Interviewer: The target is a Por secretion system C-terminal sorting domain-containing protein from Chryseolinea, possibly just one domain: MKPVIYPNPADEFIRIDNSNLCINLYTALGHEVPIVVTPRSDGQYMQVRHLPEGMYFIRTNDHENIALQKVIVLHDR

The starting antibody Fv has a heavy chain (HC) and a light chain (LC), each numbered sequentially: VH: QVQLQQSGAELSKPGASVKMSCKASGYNFAVYFMHWIKQRPGQGLEWIGYIIAEIDFTEYNQNFKDKATLTADKSSSTAYMELSSLTSEDSAVYYCARLDPKDDYWGQGTTLTVSS VL: DIQLTQSPSSLAVSAGDNVTMSCKSSQSLYHSAIKQNMLAWYQQKPGQSPKLLIYWASTRQSGVPDRFTGSGSGTDFTLTISRVQVEDLAIYYCHQSYSKMTFGGGTKLEIK

Structure prediction before any mutation:
Amino acid sequence: MKPVIYPNPADEFIRIDNSNLCINLYTALGHEVPIVVTPRSDGQYMQVRHLPEGMYFIRTNDHENIALQKVIVLHDR
Amino acid sequence: QVQLQQSGAELSKPGASVKMSCKASGYNFAVYFMHWIKQRPGQGLEWIGYIIAEIDFTEYNQNFKDKATLTADKSSSTAYMELSSLTSEDSAVYYCARLDPKDDYWGQGTTLTVSS
Amino acid sequence: DIQLTQSPSSLAVSAGDNVTMSCKSSQSLYHSAIKQNMLAWYQQKPGQSPKLLIYWASTRQSGVPDRFTGSGSGTDFTLTISRVQVEDLAIYYCHQSYSKMTFGGGTKLEIK
Repeated sequence: MKPVIYPNPADEFIRIDNSNLCINLYTALGHEVPIVVTPRSDGQYMQVRHLPEGMYFIRTNDHENIALQKVIVLHDR
Repeated sequence: QVQLQQSGAELSKPGASVKMSCKASGYNFAVYFMHWIKQRPGQGLEWIGYIIAEIDFTEYNQNFKDKATLTADKSSSTAYMELSSLTSEDSAVYYCARLDPKDDYWGQGTTLTVSS
Repeated sequence: DIQLTQSPSSLAVSAGDNVTMSCKSSQSLYHSAIKQNMLAWYQQKPGQSPKLLIYWASTRQSGVPDRFTGSGSGTDFTLTISRVQVEDLAIYYCHQSYSKMTFGGGTKLEIK
């Protein structure tokens, strides 16, 4: 039911294993974040390099199911 | 269509607690933020906090974290707010609201009167 | 702890007038990740729940007449209502969602 998202924590990108999803991203304060999602043969890739470290919520919608999943953005130095 | 139906008016005594409800319909309740807002008579709006039912996550205005407790029941699509240790300052209309970036949906408000 | 200060607290005008009200924030509301000013304007008519008019400082919500105009950035924001109508009688609140959420004290608009 829920799409697989990884890596979590994420540094550069989050991969969503389903190419037919509508994806939204929210901060821990409930603000929708503009996202850049690149479709690939193995899923959708959302760029997160530019995001501040912290907790985010991904909402996915495939017209039958809506899911919400917590993801952590954490940048390696 | 999105609807938020709040529980009826409450009359309470100082020192008591009250729990009010907000029943959602027309959307997937559990995966959206549910906000609570206080409005005292003749006063402005004060944000209390929000809950996300799917992951049981809450965030509070610091001024309300010892006053309000937000809970939710996914199976009934209902959000709850409990107010404790009531004083006359808690007399207000309380709204539940879904506040999306481009849309807002508000309950009709629940009036709480705290009198001795 | 972002404070929003609205002015004036109230005003009374005739139908057809133009009005301007101010909202000042204690810190910038520009969110660099979202690339928007996290400032909204709500209208609350007597006996009703609040209703969103403008989000991201200047974008009108669907169905809001174009006589409602939001402007400003950073810390200083303005709501202008041109050719005020009798049905515009309400209290107008600014609202920030940059860090937690706060509302301004409101500007009450009365029509003579």

How does it sit?

Designer: HC V31, Y32, F33, I52, I55 and F57 cover a strand surface formed by target M55, F57, R59, I66 and L68. On a neighbouring target loop, HC F33 touches L29 and G30, HC Y50 hydrogen-bonds to the A28 backbone, and LC I34, M38 and S97 surround H31. All structures and binding changes here are computed, not measured.

Interviewer: Would HC F33M, Y50F and I52L mature affinity? F33 and Y50 hold that loop, and I52 touches target F57 and L68.

Designer: No, predicted affinity erodes, and no reliable pose emerges. Losing Y50's hydrogen-bonding hydroxyl may contribute.

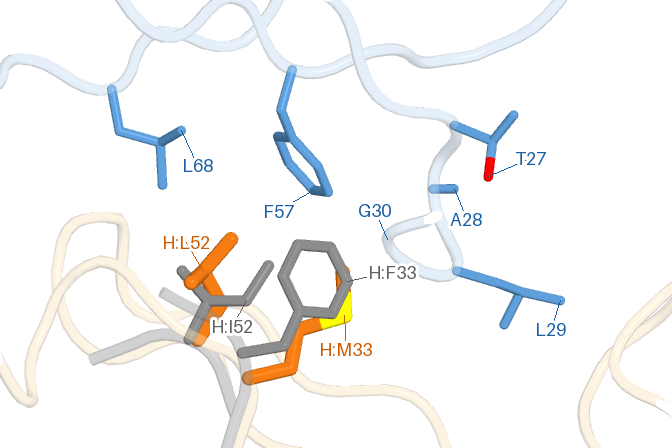
HC F33M and I52L near target L29, F57 and L68, with old side chains gray, new ones orange and target residues blue. The close-ups each come from a single predicted structure, whose polar contacts are dashed; some don't hold up in repeat predictions, and the text doesn't count them.

Interviewer: Back on the start, is HC I52T with LC M38Q and S97Y favourable? I52 rests on the strands, M38 touches target H31, and S97 hydrogen-bonds to it.

Designer: Unfavourable in the prediction, with uncertain placement. Two hydrophobic contacts turn polar, which may weaken packing.

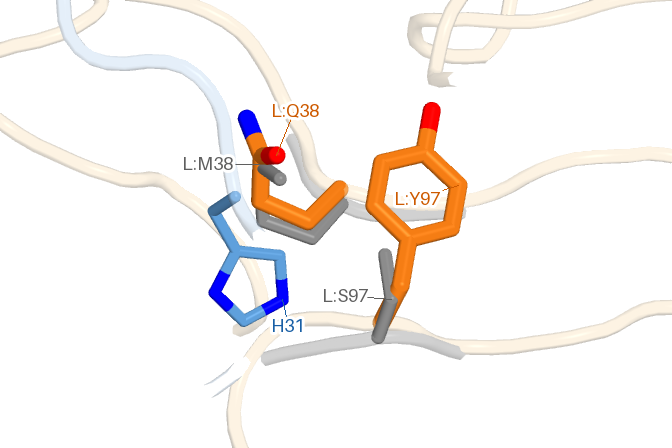
LC S97Y and M38Q by target H31, overlaid on the earlier pose.

Interviewer: What do HC K102R and LC I34L, Q61D and M101L do to the complex? Only I34 has a steady contact, with target H31.

Designer: Nothing notable is predicted, so the start stays. R102 forms a salt bridge with target E32, L34 adds target T27 and V33, and L101 reaches target L29. The contacts don't explain the flat result.

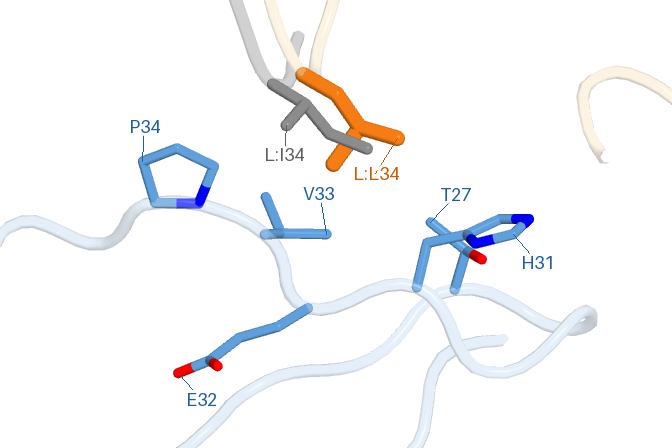
LC I34L near target T27, H31 and V33.

Interviewer: Would HC F57G with LC K100Q be a gain or a loss? HC F57 lies against target M55 and F57, while K100 grazes target L29.

Designer: A predicted loss, without a dependable pose. Glycine probably leaves that surface uncovered.

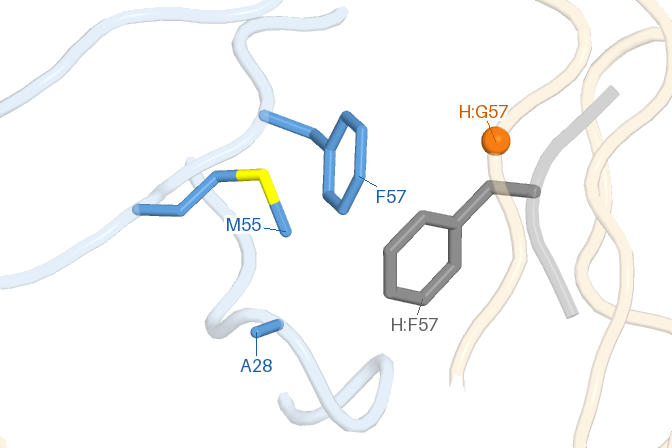
HC F57G near target M55 and F57.

Interviewer: Stronger or weaker with HC E54D and F57L? E54 skims target L68, and HC F57 has those same contacts.

Designer: Weaker, as modelled, and the pose is again unsettled. Both side chains shrink and may fit less well.

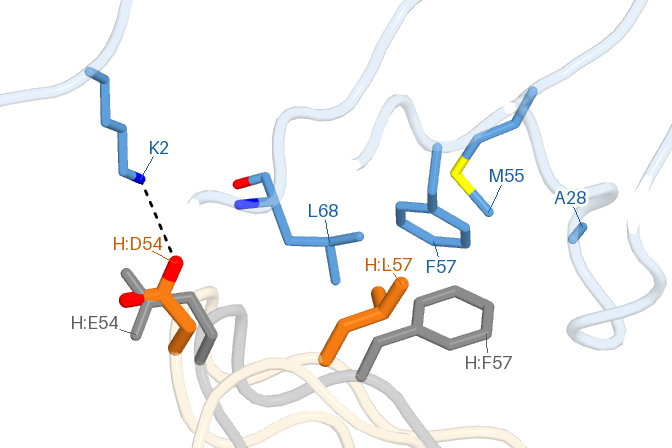
HC F57L and E54D near target K2, M55, F57 and L68.

Interviewer: Would HC Y32F and F57Q with LC S99G mature affinity? Y32 lies against target R59, HC F57 covers target M55 and F57, and S99 brushes target L29.

Designer: Yes, predicted affinity matures, making this the best design so far. F32 and G99 keep the old contacts, and HC V31's backbone bonds to target R59. Q57 still touches target F57 and hydrogen-bonds to target K70, so an amide may suit this edge of the hydrophobic patch.

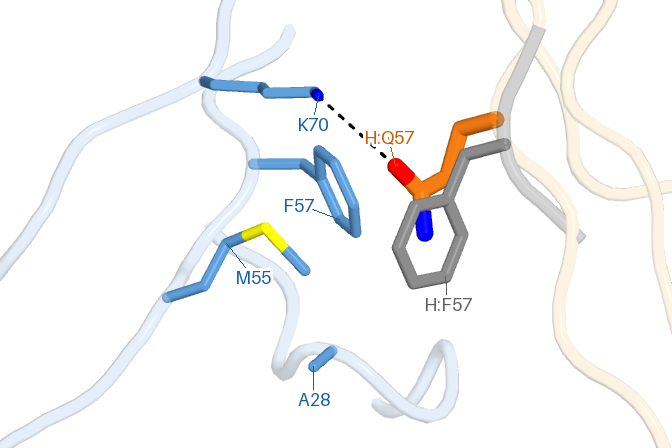
HC F57Q near target M55, F57 and K70.

Interviewer: On that design, are HC F33H, I55V and P101D with LC I34V favourable? On the target, F33 touches Y26, G30 and F57; I55 touches F57, L68 and K70; P101 touches Y26 and E32; and I34 touches H31, V33 and P34.

Designer: Favourable by prediction, and all four carry forward. HC H33 hydrogen-bonds to the target A28 and G30 backbones, and D101 to target H31 and the E32 backbone. The valines keep fewer contacts. Satisfying the loop's polar groups plausibly helps, though no mutation is isolated.

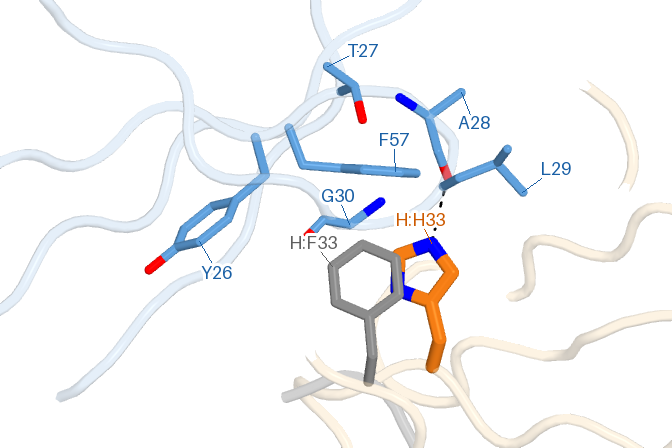
HC F33H near target A28, L29, G30 and F57.

Interviewer: What does reverting HC V55I, Q57F and D101P and LC V34I do? Q57 and D101 make those hydrogen bonds, V55 touches target F57 and L68, and V34 touches target H31.

Designer: It weakens the modelled complex, so the reversions are dropped. All four still make contact, but the bonds from Q57 and D101 vanish, as does LC S97's backbone bond to target H31. Packing apparently cannot replace them.

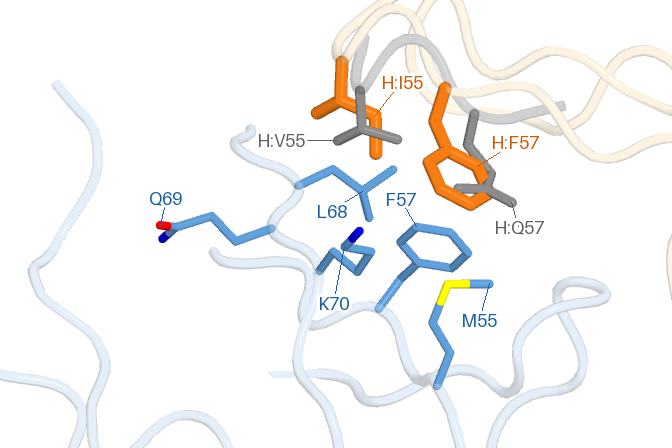
HC Q57F and V55I near target M55, F57, L68 and K70.

Interviewer: Gain or loss for HC V31G and I52V with LC M38S? They currently cover target I66 and L68, F57, and H31, respectively.

Designer: A large predicted loss, with no trustworthy pose. Trimming three packing side chains probably leaves gaps.

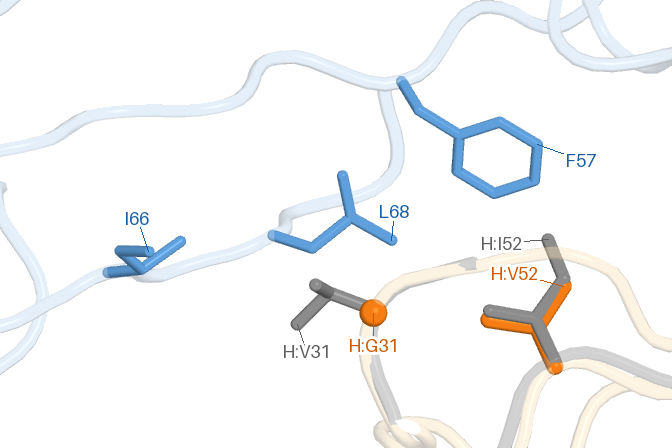
HC V31G and I52V by target F57, I66 and L68, overlaid on the earlier pose.

Interviewer: Stronger or weaker with HC F32L and LC S97R? F32 leans on target R59, and S97 bonds to target H31 through both backbone and side chain.

Designer: About equal in the prediction, so neither is kept. L32 only grazes R59. R97 retains the backbone bond and lies against H31, perhaps offsetting the lost side-chain bond.

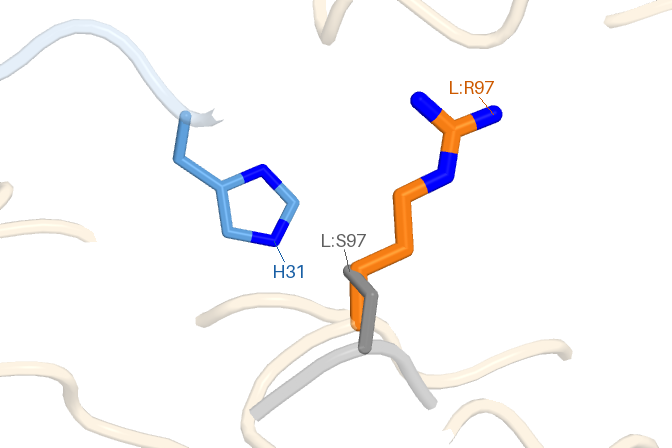
LC S97R beside target H31.

Interviewer: Would HC F32S with LC Y98L mature affinity? F32 has that R59 contact, and Y98 brushes target L29.

Designer: No, predicted affinity falls sharply and the pose is unresolved. Serine may be too small to support R59, or Y98 may help shape its own loop.

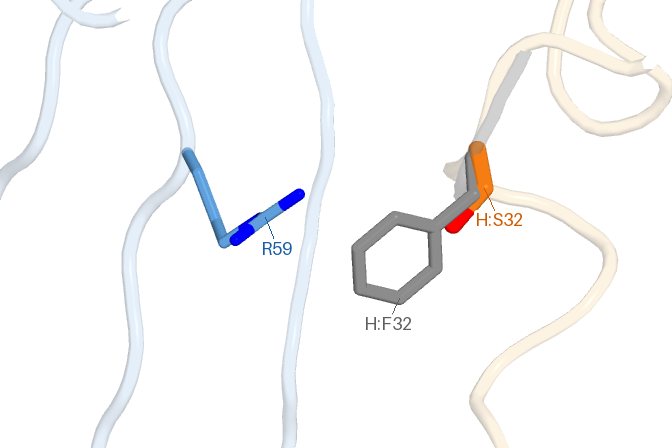
HC F32S by target R59, overlaid on the earlier pose.

Interviewer: Are HC F32L and D101R with LC S32N and A33L favourable? F32 meets target R59, D101 bonds to target H31 and E32, S32 skims target P52, and A33 touches target V33 and P52.

Designer: Strongly unfavourable, as computed. L33 adds target L51, but L32 and N32 make little or no contact, R101 merely grazes E32, and LC S97 loses a bond to H31. Disrupted bonding around that histidine is a likely cause.

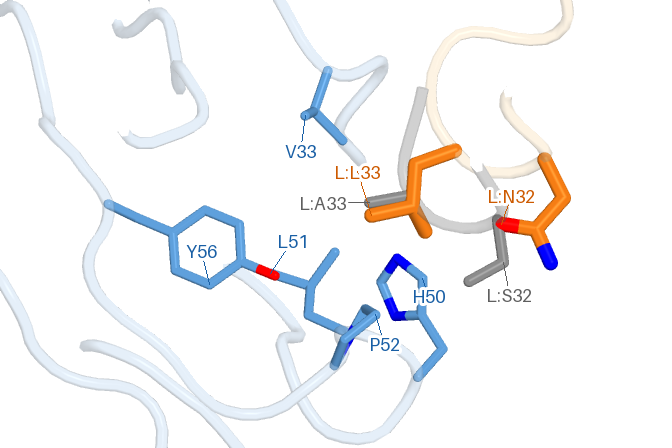
LC A33L and S32N near target V33, L51 and P52.

Interviewer: What about the complex's strength with HC N28V and D101L plus LC A33Y and M38H? N28 brushes target I66, D101 and M38 meet target H31, and A33 sits against target V33 and P52.

Designer: It is predicted to weaken greatly, with no convincing pose. Leucine cannot make aspartate's hydrogen bonds, and tyrosine may crowd alanine's space.

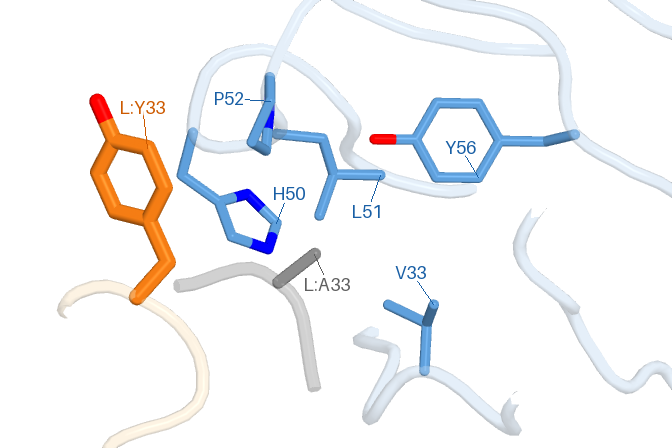
LC A33Y by target V33 and P52, overlaid on the earlier pose.

Interviewer: Gain or loss from reverting HC F32Y and H33F and LC G99S? F32 meets target R59, H33 bonds to the target A28 and G30 backbones, and G99 grazes target L29.

Designer: Neither, in the prediction, so the best design so far stands. Y32 and S99 keep those contacts, while F33 covers target A28, L29, G30 and F57 without hydrogen bonds. Either ring seems to serve, suggesting the earlier gains owe more to HC V55, Q57, D101 and LC V34 as a group.

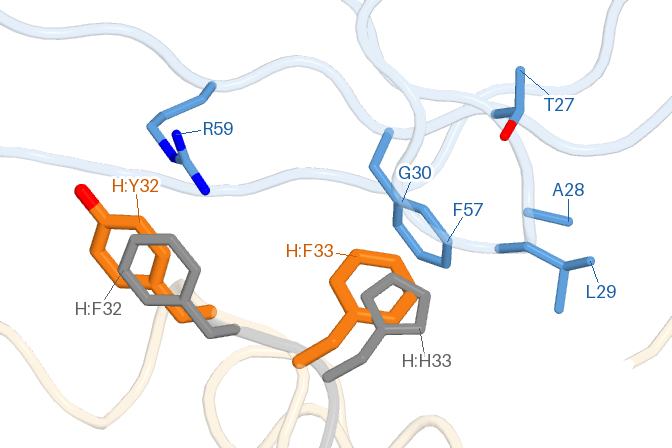
HC H33F and F32Y near target A28, G30, F57 and R59.

Interviewer: Stronger or weaker with HC F32L and H33I? Besides those contacts, H33 touches target L29 and F57.

Designer: Much weaker, as modelled. L32 and I33 hardly reach target R59 and L29, and LC S97 loses a bond to target H31. Since F32L is tolerated alongside LC S97R, losing the ring at 33 is the likelier cause.

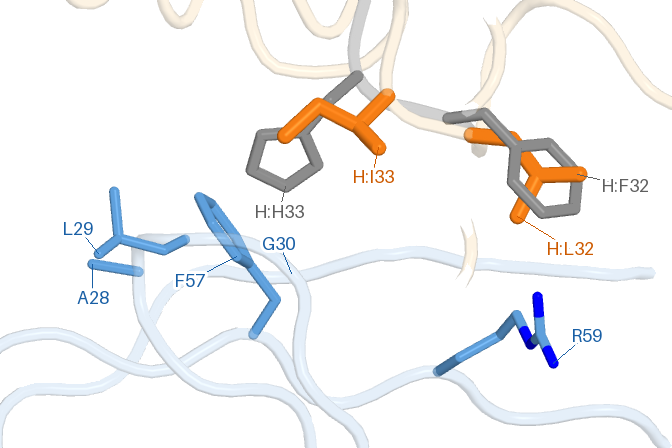
HC H33I and F32L near target L29, F57 and R59.

Interviewer: Would LC Q61A and M101L mature affinity? Neither residue steadily touches the target.

Designer: Yes, predicted affinity improves, and both join the best design so far. A61 makes no steady contact, while L101 settles against target L29. That hydrophobic pairing may help, although it also appears in the neutral design containing LC Q61D.

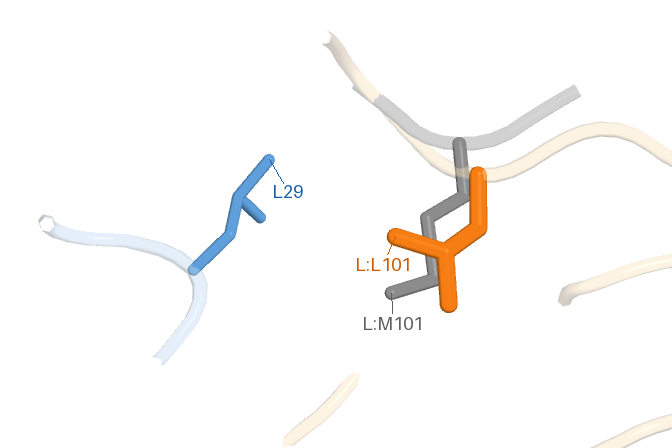
LC M101L beside target L29.

Interviewer: From there, is HC V55A with LC S97K favourable? V55 touches target F57, and S97 has its bonds to target H31.

Designer: The prediction is unfavourable. A55 touches target F57 and K70. K97 keeps the backbone bond but loses the side-chain one, and LC V34 leaves H31. Arginine shows similar changes at 97 without a net penalty, so the smaller alanine may contribute.

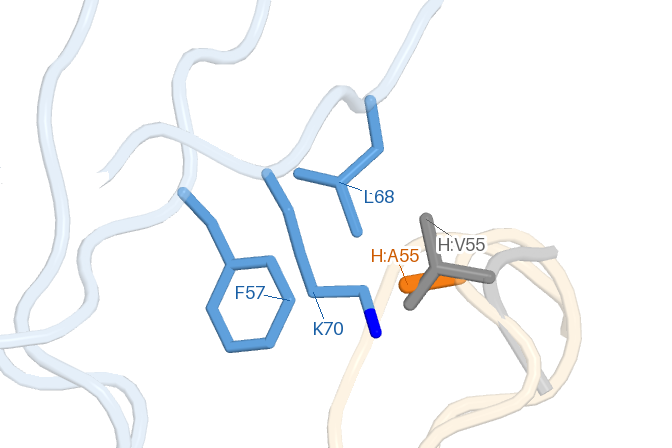
HC V55A near target F57, L68 and K70.

Interviewer: What do HC Y50Q and V55S with LC S32T do? Y50 bonds to the target A28 backbone and touches L29, V55 covers target F57, and S32 skims target P52.

Designer: They greatly weaken the predicted complex, leaving its pose uncertain. Glutamine and serine probably suit those hydrophobic partners poorly.

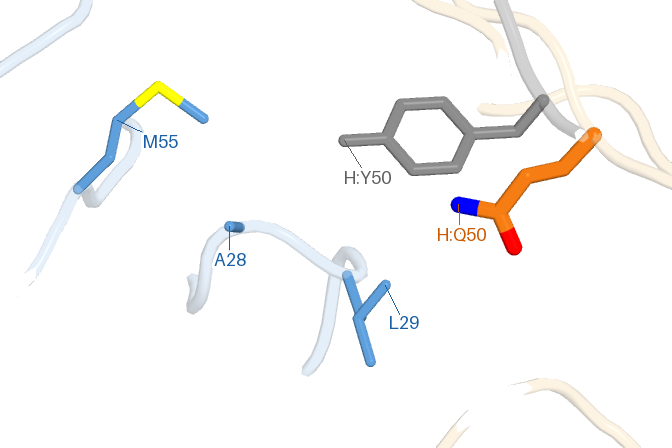
HC Y50Q near target A28, L29 and M55.

Interviewer: Which design is best overall?

Designer: The one carrying HC Y32F, F33H, I55V, F57Q and P101D with LC I34V, Q61A, S99G and M101L. Its predicted binding is far better than the start's, with a confidently modelled interface: VH: QVQLQQSGAELSKPGASVKMSCKASGYNFAVFHMHWIKQRPGQGLEWIGYIIAEVDQTEYNQNFKDKATLTADKSSSTAYMELSSLTSEDSAVYYCARLDDKDDYWGQGTTLTVSS VL: DIQLTQSPSSLAVSAGDNVTMSCKSSQSLYHSAVKQNMLAWYQQKPGQSPKLLIYWASTRASGVPDRFTGSGSGTDFTLTISRVQVEDLAIYYCHQSYGKLTFGGGTKLEIK

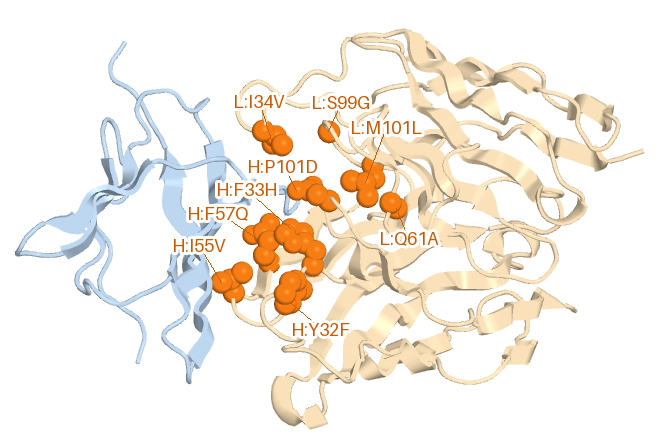
The final complex, target pale blue and binder pale orange, with side chains that differ from the start as orange spheres.

Interviewer: What does this target want from a binder?

Designer: On the target's strands, the predictions favour hydrophobic HC V31, I52 and V55 over F57, I66 and L68, with a ring at HC 32 against R59. At the polar edge, HC Q57 bonds to target K70 and HC E54 pairs with target K2.

Along the target's A28 to E32 loop, they favour histidine or phenylalanine at HC 33, tyrosine at HC 50, and LC L101 against L29. Target H31 takes hydrogen bonds from HC D101 and LC S97, with LC V34 and M38 packed around it and a small LC A33 nearby.

Avoid stripping back the hydrophobic side chains, removing the ring at HC 33, or replacing HC Y50 or D101. Mutations come in groups throughout, so each single-position preference remains an inference.